A protein surface that mixes charged and nonpolar side chains sets a binder two tasks at once: covering the greasy patches, and giving the polar groups partners to replace the water they lose. The ribonuclease P protein component from Micrococcaceae poses this problem at a site built from helix, strand and loop. The binder here is a nanobody, with three binding loops called CDR1, CDR2 and CDR3.

The target sequence is: MLPQHQRIRTAAQFSDTQRSGSRFGNRNVVVSANIRTDAAEAPRAGFIVSKAVGNAVTRNRVKRRLRAIVTEVFDRDLGVDLSDGSIDLVVRALPASAHLDFDDLRESTTHAVHGALRKFMRRGQ

The starting nanobody is: QLQLVESGGGLVQAGGSMRLSCAASRNIIDYVMGWHRQAPGKQRELVAKIVGVRTNYADSVKGRFTISRDNTKNTVYLQMNSLKVEDTAVYYCAAADIQTSKSYWGQGTQVTVSS

All structures, and all verdicts on whether binding rises, falls or holds, are computed rather than measured. Each step makes substitutions in the parent, the best nanobody so far. Numbering is sequential along each chain and follows no antibody scheme.

## Step 1: Val32Leu + Arg54Tyr

What does Val32Leu + Arg54Tyr, in CDR1 and CDR2, do to the starting design? Computed binding goes down, and the parent stays. Val32 rests against target Leu82 and Met121, whereas leucine only grazes Met121. Arg54 hydrogen-bonds to target Asn34 and the Ile35 backbone; tyrosine keeps its contact with target Phe120 but makes neither bond. Either loss could matter, and a new salt bridge from binder Asp30 to target Arg118 evidently does not compensate.

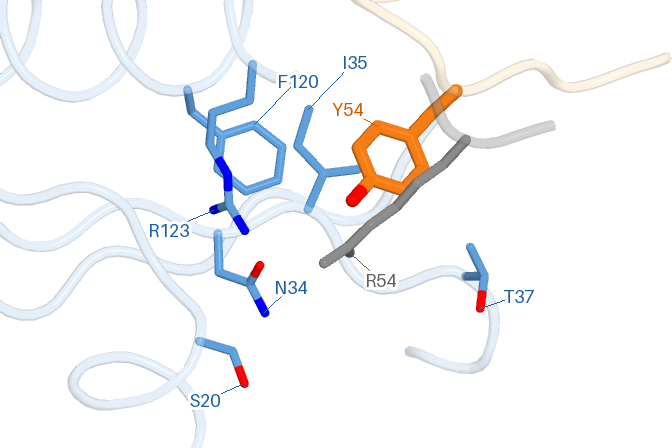
Arg54Tyr, with the old side chain gray, the new one orange, and target residues including Asn34, Ile35 and Phe120 blue. Each close-up shows one of several predicted models, with close polar atoms joined by dashes; a bond that most other predictions lack is treated as absent in the text.

## Step 2: Gly52Gln

How does CDR2 respond to Gly52Gln? The variant is far inferior by the score and is dropped. Gly52 lightly brushes target Met121 and Gln125, and with glutamine the nanobody cannot be placed reliably. The loop may need glycine's small size or its unusual backbone freedom.

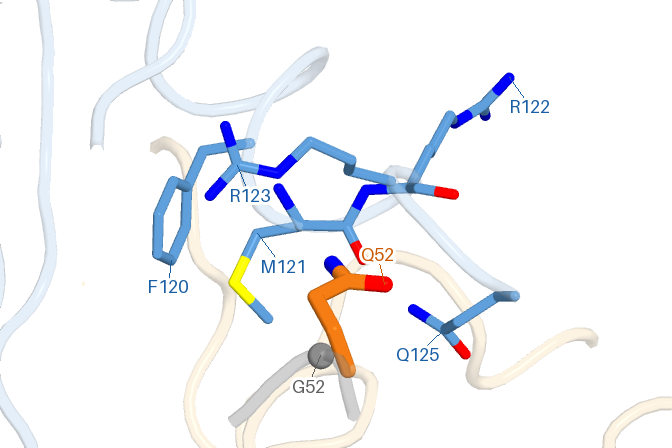
Gly52Gln laid onto the parent's pose, near target Met121, Arg122 and Gln125.

## Step 3: Asp30Trp + Ser101Trp

What happens when Asp30Trp + Ser101Trp puts aromatic rings into CDR1 and CDR3? The pair is expected to reduce affinity greatly. In the parent, Asp30 forms a salt bridge with target Arg122, and Ser101 hydrogen-bonds to the backbone of target Arg76, Asp77 and Leu78. No trustworthy pose emerges for the variant, so bulk could be the problem at either polar contact.

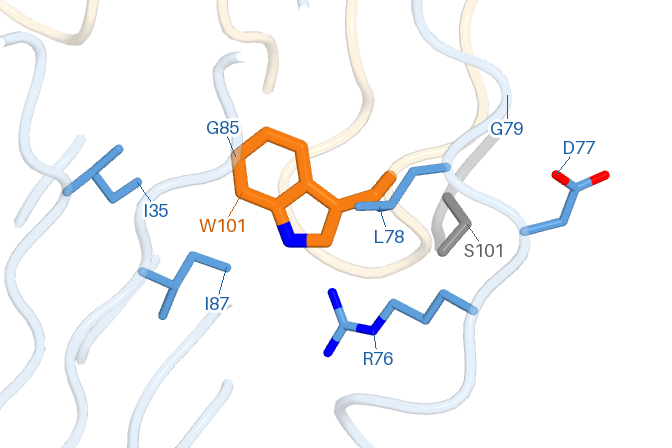
Ser101Trp beside the target loop from Arg76 to Gly79.

## Step 4: Asp30Trp + Ser101Glu

Does the answer change with Asp30Trp + Ser101Glu? No, this pair also underperforms badly in silico. The same salt bridge and backbone bonds are at stake, and again the binding mode is uncertain. The shared tryptophan is a natural suspect, but glutamate near target Asp77 could be costly too.

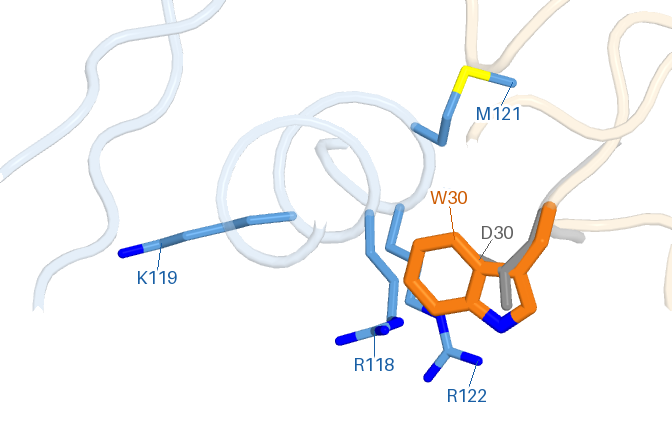
Asp30Trp laid onto the parent's pose, near target Arg118 and Arg122.

## Step 5: Asp30Glu

What comes of lengthening the CDR1 acid by one carbon with Asp30Glu? Computed binding goes up, and the variant becomes the parent. Aspartate pairs only with target Arg122, while glutamate forms salt bridges with both Arg118 and Arg122 and lies against them. These arginines sit about one helical turn apart, and the extra reach probably lets one carboxylate serve both.

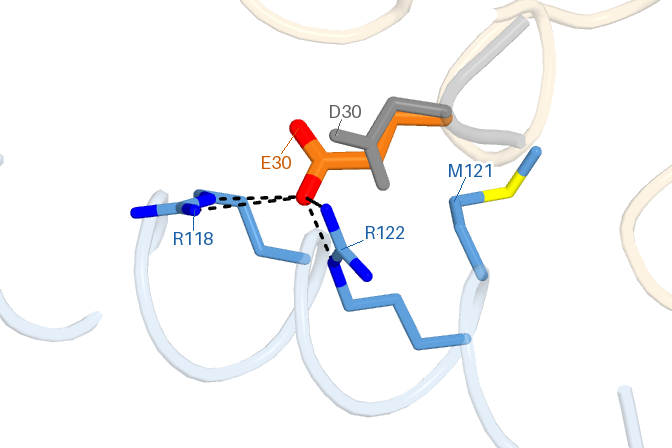
Asp30Glu with target Arg118, Met121 and Arg122.

## Step 6: Ala95Tyr + Ser101Lys

How does CDR3 fare with Ala95Tyr + Ser101Lys? The pair is computed to be strongly unfavorable and is set aside. Ala95 has no lasting target contact, and tyrosine scarcely reaches target Leu82. In this parent, Ser101 touches target Arg76 and Asp77 and hydrogen-bonds to the Asp77 backbone; lysine keeps contact with Asp77 but lacks the bond. Either larger side chain might disturb the loop.

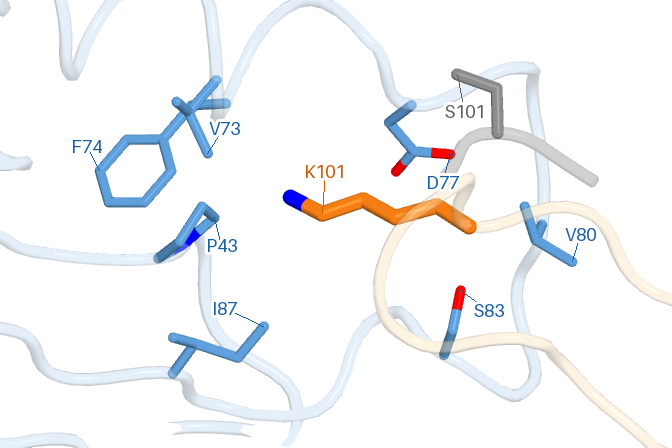
Ser101Lys among target residues including Phe74, Asp77 and Val80.

## Step 7: Gly52Tyr + Ala96Arg

What follows from Gly52Tyr + Ala96Arg, in CDR2 and CDR3? Computed binding falls steeply, leaving the parent in place. Unlike glycine, Tyr52 lies against target Leu78, His114, Leu117, Arg118 and Met121, with a hydrogen bond to His114. Arg96 skims target Arg76 and Asp77, where alanine has no steady partner. However, the whole nanobody sits differently, so these contacts belong to another interface and cannot simply be added to the old one.

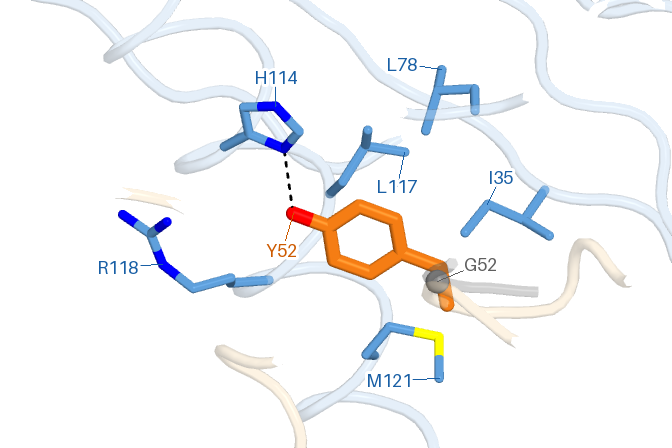
Gly52Tyr, with the parent laid onto the new pose, near target His114, Leu117 and Met121.

## Step 8: Val53Gly

What is the effect of removing a CDR2 side chain with Val53Gly? The substitution is expected to reduce affinity, so valine stays. Val53 sits against target Gly124, while glycine makes only faint contact with target Arg123. Lost packing and a floppier loop are both plausible costs.

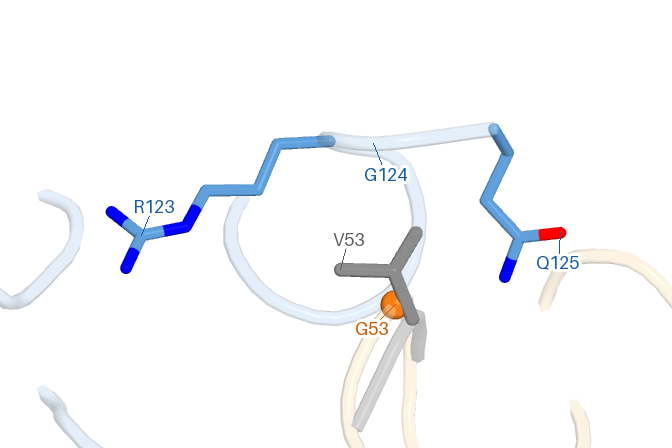
Val53Gly next to target Arg123, Gly124 and Gln125.

## Step 9: Gln99Leu + Ser101Gly

How does Gln99Leu + Ser101Gly, both in CDR3, compare with the parent? It is superior by the score, and both substitutions carry forward. Gln99 touches target His114 and Arg118 and hydrogen-bonds to the His114 backbone. Leucine gives up that bond, but adds packing against target Leu117 and bonds through its backbone to target Arg76. Gly101 trades serine's contacts with target Arg76 and Asp77 for a backbone-to-backbone bond with Gly79. Nonpolar cover on the helix and a suppler loop may both help, though their shares cannot be separated.

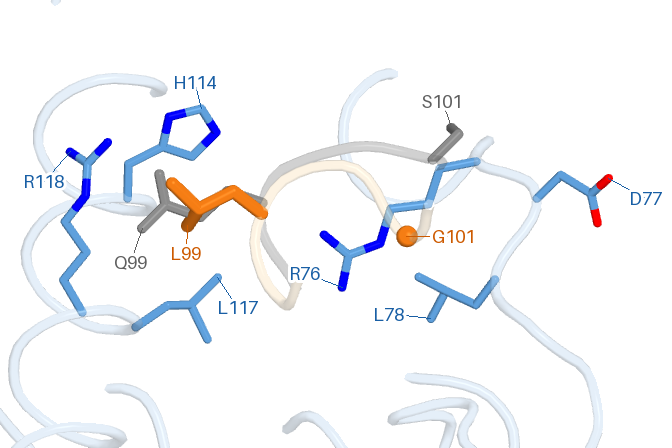
Gln99Leu + Ser101Gly with target Arg76, Asp77, His114, Leu117 and Arg118.

## Step 10: Ile98Asp + Leu99Met

Where does Ile98Asp + Leu99Met, at adjacent CDR3 positions, leave the design? It ends up far inferior by the score. The parent's Ile98 nestles among target Ile35, Leu117 and Met121, with Leu99 on the helix alongside, but the variant has no dependable pose. Burying a charge in that nonpolar patch seems a likelier cause than the milder change to methionine.

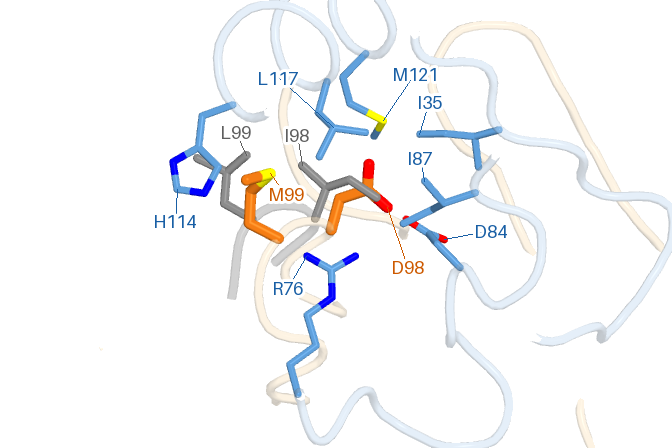
Ile98Asp + Leu99Met laid onto the parent's pose, near target Ile35, Leu117 and Met121.

## Step 11: Leu99Arg

What does Leu99Arg do by itself? It is computed to be highly unfavorable, and leucine remains. Arginine still touches target His114 but loses leucine's packing against Leu117 and Arg118, along with the backbone bond to Arg76. A positive group probably suits neither the nonpolar Leu117 nor the like-charged Arg118 on the target.

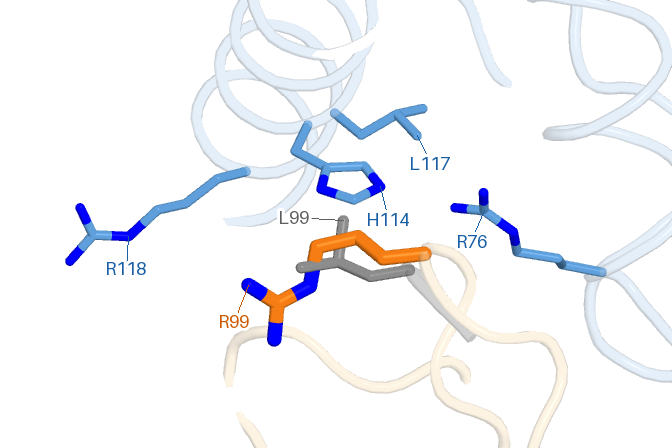
Leu99Arg with target Arg76, His114, Leu117 and Arg118.

## Step 12: Ile29Trp + Glu30Met

Which way does Ile29Trp + Glu30Met, in CDR1, move the prediction? Computed binding goes sharply down, and neither is kept. Tryptophan retains isoleucine's contacts with target Arg122 and Gln125 and adds Met121. Methionine touches target Arg118 and Met121 but cannot form glutamate's salt bridges, and CDR3 loses some packing on the helix. The missing charge pairs are a reasonable explanation, although tryptophan may contribute.

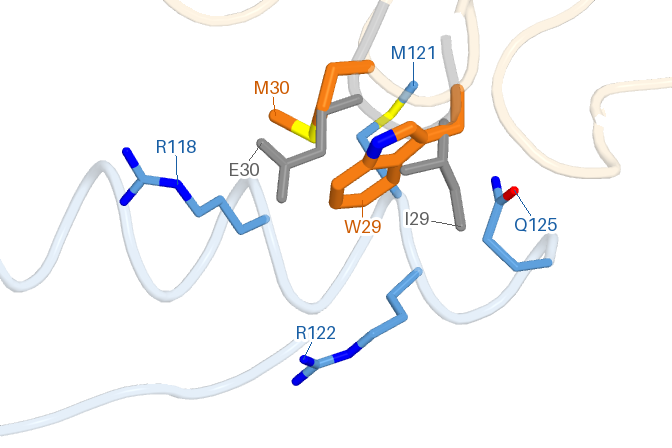
Ile29Trp + Glu30Met with target Arg118, Met121, Arg122 and Gln125.

## Step 13: Arg54Asn + Ile98Arg

What if Arg54Asn + Ile98Arg takes an arginine from CDR2 and puts one in CDR3? The variant underperforms in silico by a wide margin. It replaces both the side chain that bonds to target Asn34 and Ile35 and the one that covers target Ile35, Leu117 and Met121. Without a credible pose, the cost cannot be traced to new contacts or to either substitution.

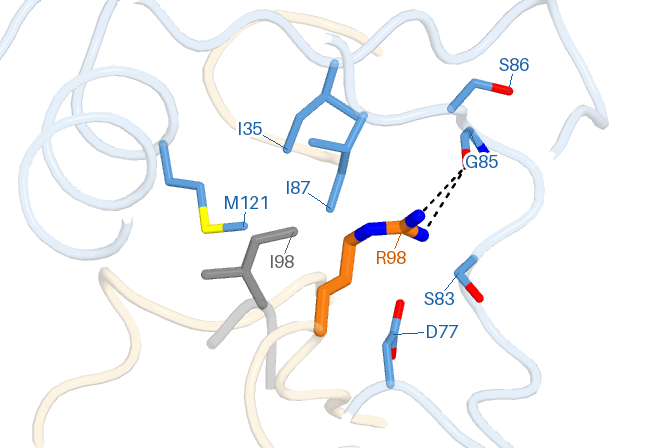
Ile98Arg among target residues including Ile35, Ile87 and Met121.

## Step 14: Asn56Tyr + Asp97Phe

How do the aromatic rings of Asn56Tyr + Asp97Phe fare in CDR2 and CDR3? Together they are expected to enhance affinity, making this the new parent. Asn56 hydrogen-bonds to the backbone of target Thr37; tyrosine instead leans on that residue, while the backbone of binder Thr55 gains a bond to it. Position 97 has no consistent target contact before or after, so contacts do not explain any part it plays, and neither substitution earns sole credit.

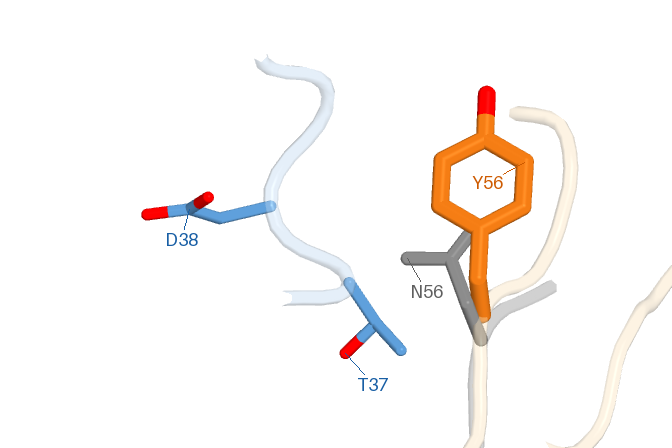
Asn56Tyr beside target Thr37 and Asp38.

## Step 15: Val53Leu

Does Val53Leu, a modest enlargement in CDR2, make a difference? Computed binding is essentially unchanged, and the parent keeps valine. Leucine lies against target Arg123 where valine meets Gly124. Taken with the glycine result, this suggests that having a side chain to pack here matters more than its exact length.

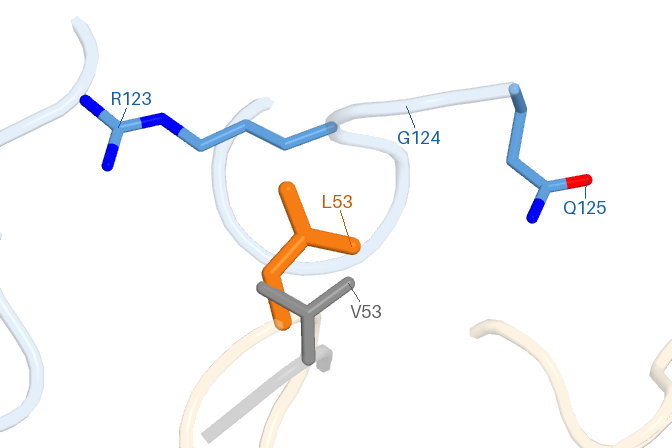
Val53Leu next to target Arg123, Gly124 and Gln125.

## Step 16: Leu99Pro

What results from constraining CDR3 with Leu99Pro? The variant is inferior by the score and is not carried forward. Proline keeps leucine's contacts with target His114 and Leu117 but misses Arg118, and binder Ile98 loses target Met121. Its compact ring may cover less of the helix and reshape the loop, outweighing contacts gained elsewhere.

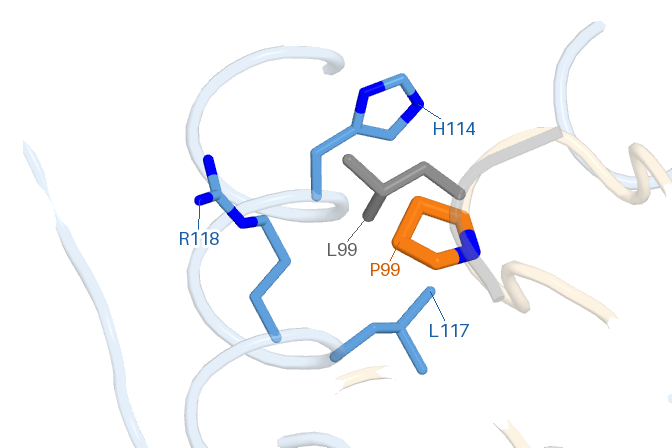
Leu99Pro with target His114, Leu117 and Arg118.

## The resulting design

The best design overall comes from step 14. It carries Asp30Glu + Asn56Tyr + Asp97Phe + Gln99Leu + Ser101Gly, is far superior to the start by the score, and has a confidently predicted interface.

Its sequence is: QLQLVESGGGLVQAGGSMRLSCAASRNIIEYVMGWHRQAPGKQRELVAKIVGVRTYYADSVKGRFTISRDNTKNTVYLQMNSLKVEDTAVYYCAAAFILTGKSYWGQGTQVTVSS

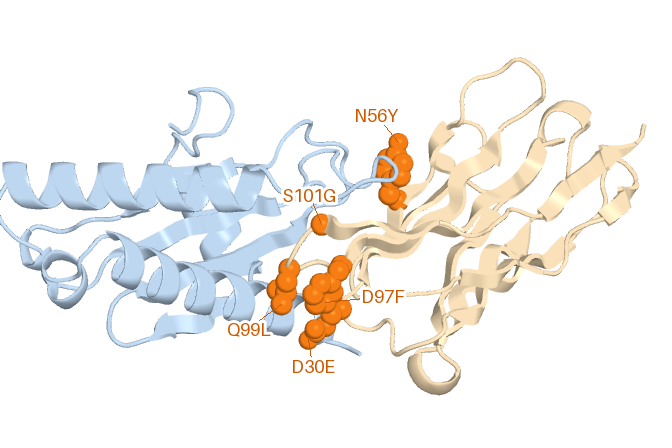
The whole final complex, with the target pale blue, the binder pale orange, and side chains that differ from the start as orange spheres.

The predictions favor a binder that pairs with the arginines of the target helix while covering the nonpolar surface beside them. That means glutamate at binder position 30, long enough to reach target Arg118 and Arg122. It also means branched hydrophobic residues in CDR3: Ile98 against target Ile35, Leu117 and Met121, and Leu99 against target His114, Leu117 and Arg118.

In CDR2, the favored pattern is glycine at 52, valine or leucine at 53, and arginine at 54 to hydrogen-bond with the target strand. Tyr56 with Phe97, and Gly101 with Leu99, are favored as pairs. The evidence for Arg54 and Ile98 likewise comes only from paired substitutions.

The predictions argue most directly against glutamine at binder position 52, glycine at 53, and arginine or proline at 99. With less certainty about individual causes, they also discourage removing the acid at 30, placing a charge at 98, or putting a large side chain at 101.